Scientist: The surface this minibinder covers spans helices, strands and loops of a toxin from Eubacteriales, and it mixes acidic side chains with hydrophobic ones.

The target is: MINKYLEKIKKHITDKGFDFAGGREKNARFMREHGFNIDDITDILLDLNKEHYLDGPQKDHNKKLEGDVWKFKYDLELDTDLNILIYIKVRYNPPNELVCISFHEDEMYI

The starting binder, 86 residues long, is: QDLADVERLERAEERIRRVLRERGSLSGREASKLVRSYRFLFRRALRAYRNGEVRPSDEEDYRRRIERSVEFKSRVFGGDWRAYFL

Predicted complex (target, then binder):
């Protein structure tokens, strides 16, 4: 179930890319604090699997937006004493639109 | 900022050296994850230096260790290493 949708999402990323809500304060702060760029987000999205699945499909709270919202948590292990737990939210509206709405640190590590 | 960032960077480099010694290449999923983590660690260490977050007493040692990391990347990943790591 989730694996089927992840395969479609990853194929969309590979074929067409995605949009990132980089203007949202939490996203902007997180990217700046860690020096991440869009390529880093791409790498992490392509590494998602069912073990990262948190929630979805759900409709966006903004009723004007089409597609389904999917949520993940990804544990970026950088060293034995350094992990970053990343909350990820995407809206997928095939075939045209994939948006990474959230990409920021979860409070677990603060 | 203490020296932890460059120490983490150096540990990741040692892990990469071990993979190369034991397997002859960095191919495969586990090696790719190691290289990805190393990329994040390098960016983290470089950012701390560029932002002036390193204590003055550590700055010269930190810079030299960043420069050694650049040389390592040039040897292991070739002249095009900047496209991936920066």
């Amino acid at each position: 179930m989730i694996n089927k949708y992840l395969e479609k999402i990853k194929k969309h990323i590979t074929d067409k890319g995605f949009d990132f809500a980089g203007g949202r304060e939490k996203n902007a702060r997180f990217m700046r604090e860690h020096g991440f760029n869009i390529d880093d987000i791409t790498d992490i999205l392509l590494d998602l699997n069912k073990e990262h699945y948190l929630d979805g499909p759900q409709k966006d709270h903004n009723k004007k937006l089409e597609g389904d919202v999917w949520k993940f948590k990804y544990d970026l292990e950088l060293d034995t004493d350094l992990n970053i737990l990343i909350y990820i939210k995407v809206r997928y509206n095939p075939p045209n639109e994939l948006v990474c709405i959230s990409f920021h640190e979860d409070e677990m590590y603060i | 900022q203490d020296l932890a960032d460059v120490e983490r960077l150096e540990r990741a480099e040692e892990r990469i050296r071990r993979v190369l010694r034991e397997r002859g290449s960095l191919s495969g999923r586990e090696a790719s994850k190691l290289v990805r983590s190393y990329r994040f660690l390098f960016r983290r260490a470089l950012r701390a230096y560029r932002n002036g977050e390193v204590r003055p007493s550590d700055e010269e040692d930190y810079r030299r260790r960043i420069e050694r990391s650049v040389e390592f990347k040039s040897r292991v990943f070739g002249g095009d290493w900047r496209a991936y790591f920066l």

Colleague: Every structure and binding effect we discuss is predicted by computation, not measured in a laboratory.

Scientist: In binder helix 1, R8 rests against target D79 and L82 and forms a salt bridge with D81. Is predicted binding lower or higher after R8Q?

Colleague: Lower, so the starting design remains the current lead. The variant can't be placed reliably on the target. Neutral glutamine probably gives up a useful attraction to those aspartates.

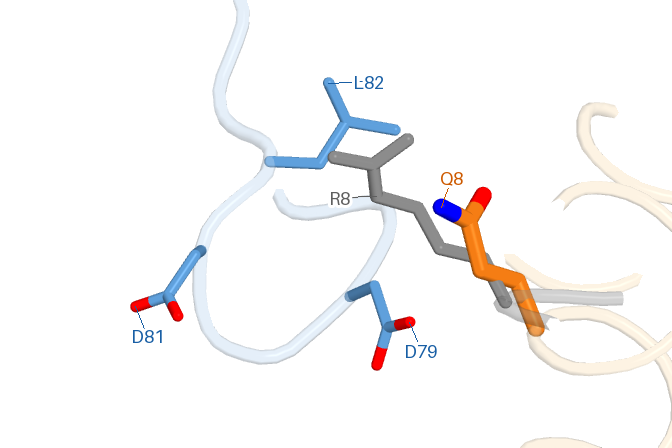
R8Q beside target D79, D81 and L82, with the old side chain gray, the new one orange and target residues blue. In every panel, a dashed line is a polar contact in that particular model; the text goes by what most predictions agree on, which may be fewer bonds.

Scientist: In binder helix 2, R43 hydrogen-bonds to target N37 and pairs with D40, while R47 lies against target G35. What happens if we go with R8M, R43N and R47P?

Colleague: Predicted binding gets weaker, and the binder's position is uncertain. Lost positive charge or a helix-disrupting proline could be responsible.

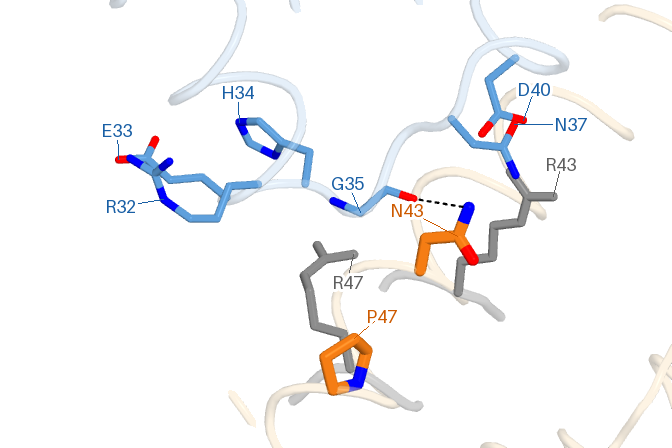
R43N and R47P near target R32, E33, H34, G35, N37 and D40.

Scientist: Binder R15 pairs with target D79, and binder L41 and R44 touch target L78 and L82, respectively. Give me a call on R15N, L41I and R44K: keep, cut, or indifferent?

Colleague: Cut; modelled binding worsens, with no dependable arrangement to inspect. Asparagine can't preserve the salt bridge, though the two conservative mutations may also matter.

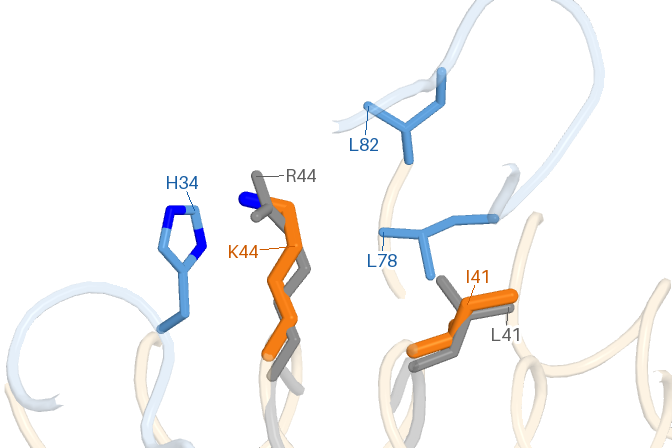
L41I and R44K near target H34, L78 and L82.

Scientist: L86, at the binder's tail, only grazes target N37. Is binding lower or higher after L86M?

Colleague: Neither; the prediction is essentially the same, so leucine stays. Methionine makes no lasting contact, which suggests a peripheral position.

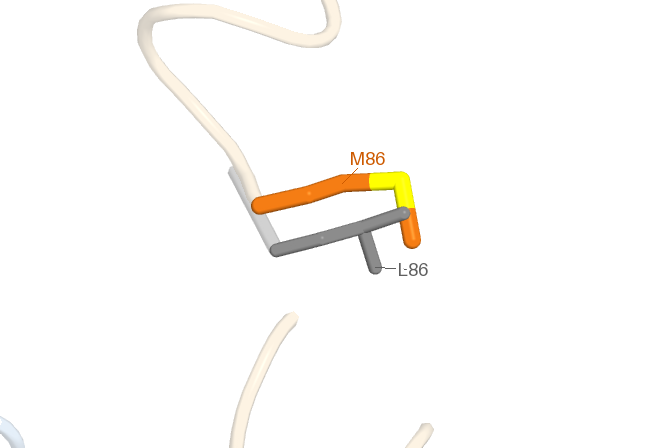
L86M, with no target residue close enough to draw.

Scientist: Back to binder L41 on target L78, R43 on target N37 and D40, and R47 on target G35. What happens with L41A, R43L and R47H?

Colleague: Predicted binding gets much weaker, and no trustworthy complex emerges. Trimming a hydrophobic contact while removing a salt bridge may compound the damage.

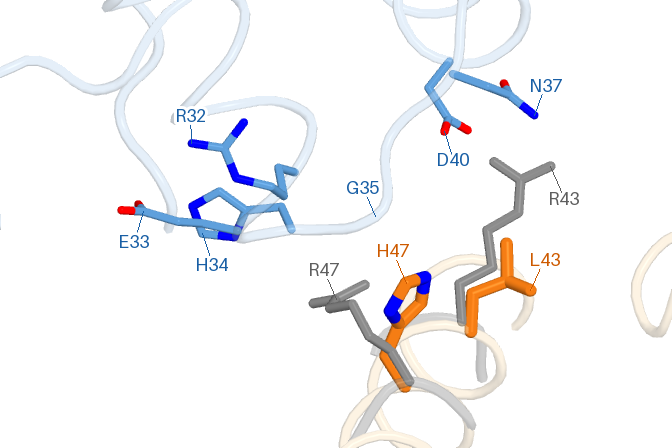
R47H and R43L, laid onto the earlier design's pose, near target R32, E33, H34, G35, N37 and D40.

Scientist: Binder F42 and P56 have no stable contact, and L86 just brushes target N37. Keep, cut, or indifferent on F42Y, P56L and L86V?

Colleague: Indifferent; computed binding is flat, and none carries forward. Binder R36 gains a hydrogen bond to target Y74, but the new residues don't engage the target, which may be why little changes.

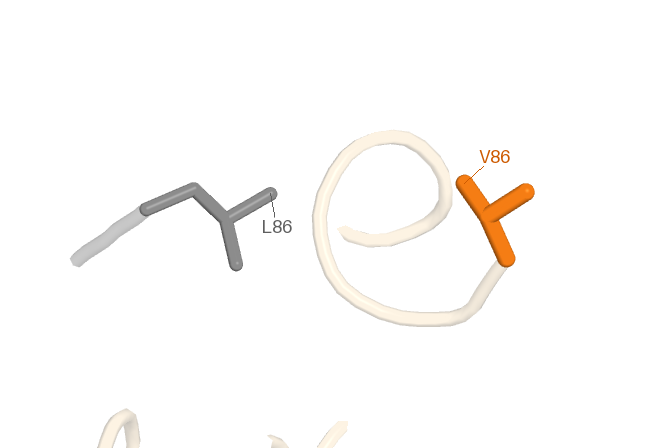
L86V, with the old binder laid onto the new pose and no target residue close enough to draw.

Scientist: Binder R29 pairs with target D47, while L41 and R44 meet target L78 and L82. Lower or higher after R29G, L41E and R44F?

Colleague: Far lower in the prediction, with the placement unresolved. Glycine may loosen helix 2, and glutamate brings negative charge toward an acidic surface, but this round can't apportion blame.

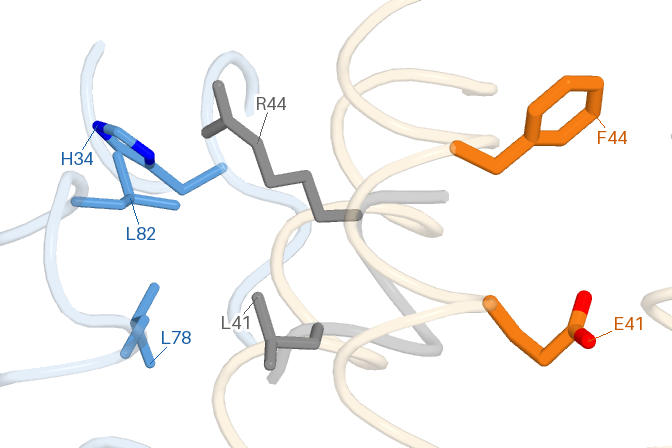
R44F and L41E, laid onto the earlier design's pose, near target H34, L78 and L82.

Scientist: S37, in binder helix 2, hydrogen-bonds to the backbone of target E77 and touches L78. What happens with S37Q?

Colleague: Predicted binding improves, making this the current lead. Glutamine preserves both contacts and also lies against E77. Binder R15 gains a hydrogen bond to the target's L78 backbone, and binder R36 now touches target L76. The longer polar side chain may seat the helix better along this strand.

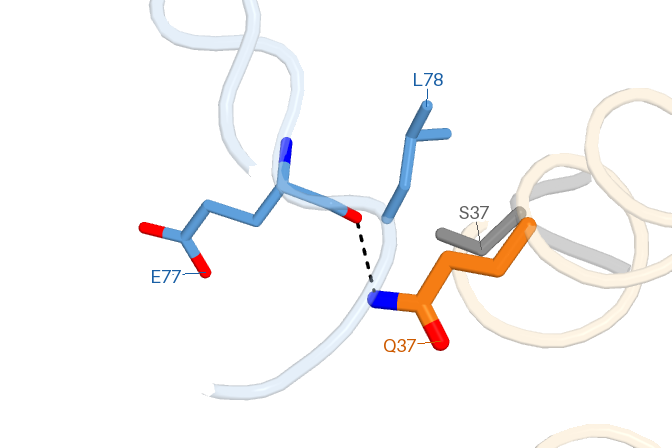
S37Q beside target E77 and L78.

Scientist: Binder R36 pairs with target D47, hydrogen-bonds to Y74 and touches L76. Binder A45 and K73 make no regular contact. Your call on R36F, A45V and K73L?

Colleague: Keep; modelled binding improves, and all three join the current lead. The new phenylalanine nestles against target D40, D43, I44 and L76, while binder K33 picks up a salt bridge to D47. Binder F40 loses target L76, and binder L41 loses target L78. The ring plausibly suits the hydrophobic I44 and L76, though its effect isn't isolated.

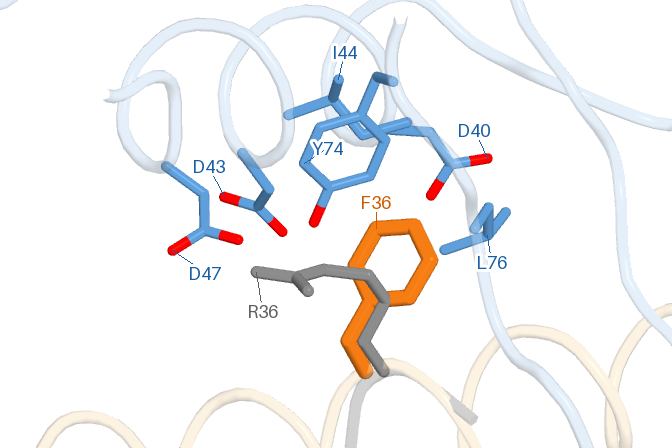
R36F among target D40, D43, I44, D47, Y74 and L76.

Scientist: Binder Q37 holds the target's E77 backbone and touches L78. Binder R43 pairs with target D40, and R47 skims target E33 through G35. Lower or higher after Q37P, R43F and R47K?

Colleague: Much lower, as predicted here. Proline still touches L78 but can't donate the hydrogen bond. Phenylalanine trades the salt bridge for contact with target H34 and G35, and lysine grazes target R32 and E33. Binder R39 also loses its pairing with target D43. Those polar losses, plus helix strain, probably add up.

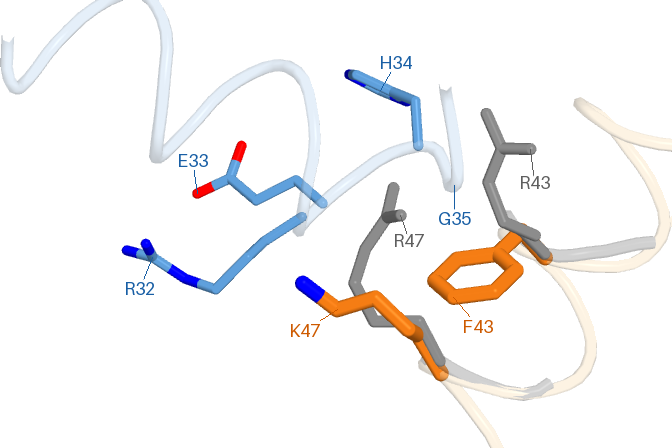
R43F and R47K near target R32, E33, H34 and G35, with the old binder laid onto the new pose.

Scientist: Binder R8 and R11 pair with target D81 and D79, respectively. Binder F40 sits among the target's H34, F36, D40, L78 and I84. What happens with R8I, R11D and F40Y?

Colleague: Expected binding gets far weaker, with no credible bound geometry. The new aspartate may repel D79, and tyrosine's hydroxyl may fit poorly in a largely nonpolar spot.

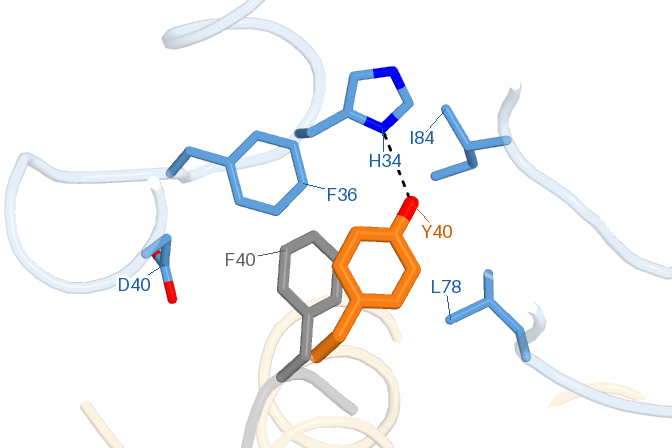
F40Y among target H34, F36, D40, L78 and I84.

Scientist: Take binder Q37 alone, with its contacts to target E77 and L78. Keep, cut, or indifferent on Q37A?

Colleague: Cut; predicted binding worsens sharply, and the new contacts can't be trusted. Serine and glutamine both offer a side-chain hydrogen bond to the E77 backbone. Alanine can't, which suggests that bond matters.

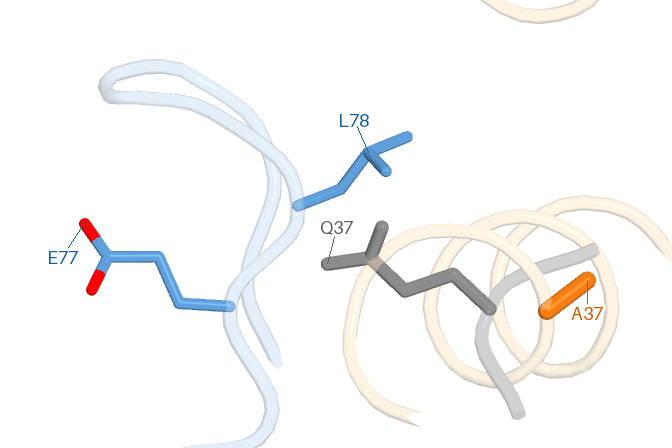
Q37A beside target E77 and L78.

Scientist: Binder K33 pairs with target D47, binder F36 covers target D40, D43, I44 and L76, and Q37 holds that same strand. Lower or higher after K33L, F36Q and Q37N?

Colleague: Far lower in the model, and the binder sits differently. Leucine meets target D75. Glutamine touches target Y74 and hydrogen-bonds to H52 and the D75 backbone. Asparagine lies against target L76 and E77, retaining the backbone bond. That bond apparently can't offset losing the ring and salt bridge.

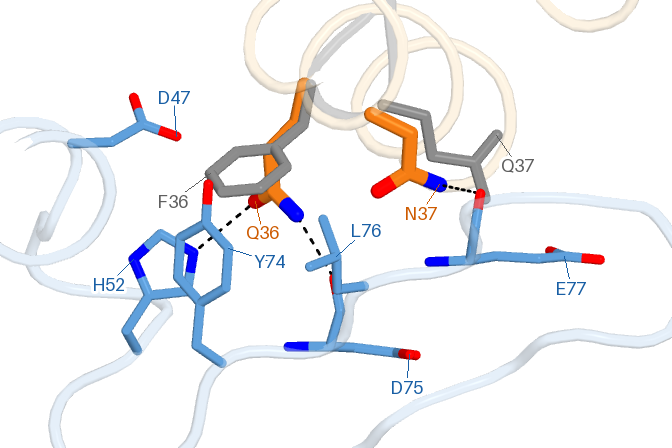
F36Q and Q37N near target D47, H52, Y74, D75, L76 and E77, with the old binder laid onto the new pose.

Scientist: Binder R50 in helix 2, D61 in helix 3 and D80 in a loop have no persistent target contact. What happens with R50E, D61A and D80G?

Colleague: Predicted binding improves, so all three enter the current lead. The replacements don't engage the target either, and the contacts don't explain the gain.

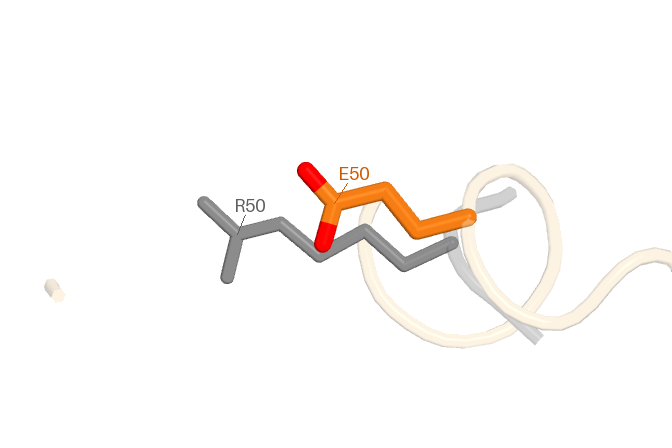
R50E, with no target residue close enough to draw.

Scientist: Binder R15 pairs with target D79 and hydrogen-bonds to the L78 backbone. Your call on R15Y?

Colleague: Cut; computed binding worsens greatly. Tyrosine finds no stable partner. Arginine's reach and charge probably let it serve the backbone and the carboxylate together.

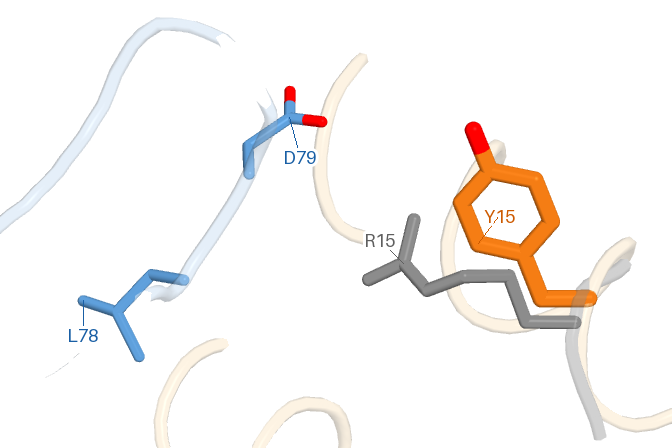
R15Y beside target L78 and D79.

Scientist: Binder F36 covers target D40, D43, I44, L76 and L78. Binder R43 bonds to target D40 and the G35 backbone, and R47 skims target R32 through G35. Lower or higher after F36Y, R43Y and R47L?

Colleague: Much lower, by the prediction. Binder Y36 retains only target D40 and L76. Y43 touches target H34 and G35 and hydrogen-bonds to the R32 backbone, while L47 grazes target R32 and E33. Binder R39, F40 and R44 gain contacts with target G35, L76 and L82, respectively. But binder K33 and R39 lose their salt bridges to target D47 and D43, and R15 loses its backbone bond. The polar losses likely outweigh the gains.

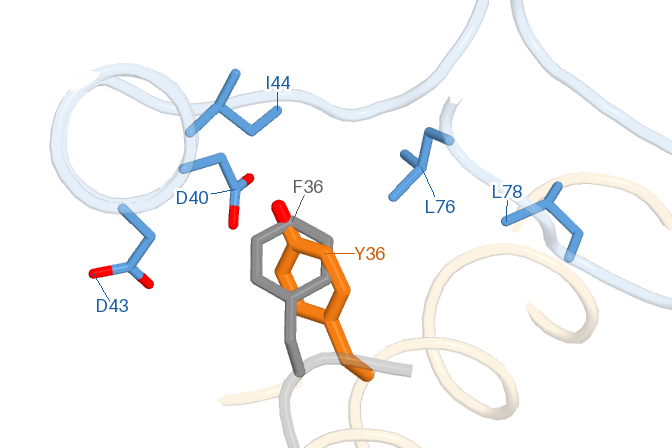
F36Y among target D40, D43, I44, L76 and L78.

Scientist: Which design is best overall?

Colleague: The one carrying S37Q, R36F, A45V, K73L, R50E, D61A and D80G, which is predicted to bind far better than the start.

Its sequence is: QDLADVERLERAEERIRRVLRERGSLSGREASKLVFQYRFLFRRVLRAYENGEVRPSDEEAYRRRIERSVEFLSRVFGGGWRAYFL

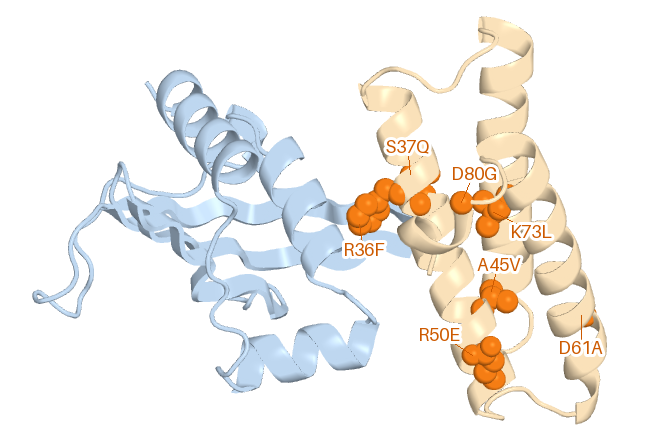
The final complex, with the target pale blue, the binder pale orange and side chains that differ from the start as orange spheres.

Scientist: So what does this target want from a binder?

Colleague: The predictions favor an aromatic center flanked by positive charge. In binder helix 1, R8, R11 and R15 meet target D79 and D81. In helix 2, R29 and K33 meet target D47, while R39 and R43 serve the target's D40 and D43 patch. Binder F36 covers target I44, L76 and L78, binder F40 reaches target H34, F36, L78 and I84, and binder Q37 supplies a long hydrogen-bond donor to the target's E77 backbone.

Single mutations support binder R8, R15 and Q37 most directly; the rest depends on contacts and combined mutations. The predictions argue against removing those charges or putting alanine at 37 and, less directly, against acidic residues at 11 or 41, more polar replacements for the two phenylalanines, and proline in helix 2.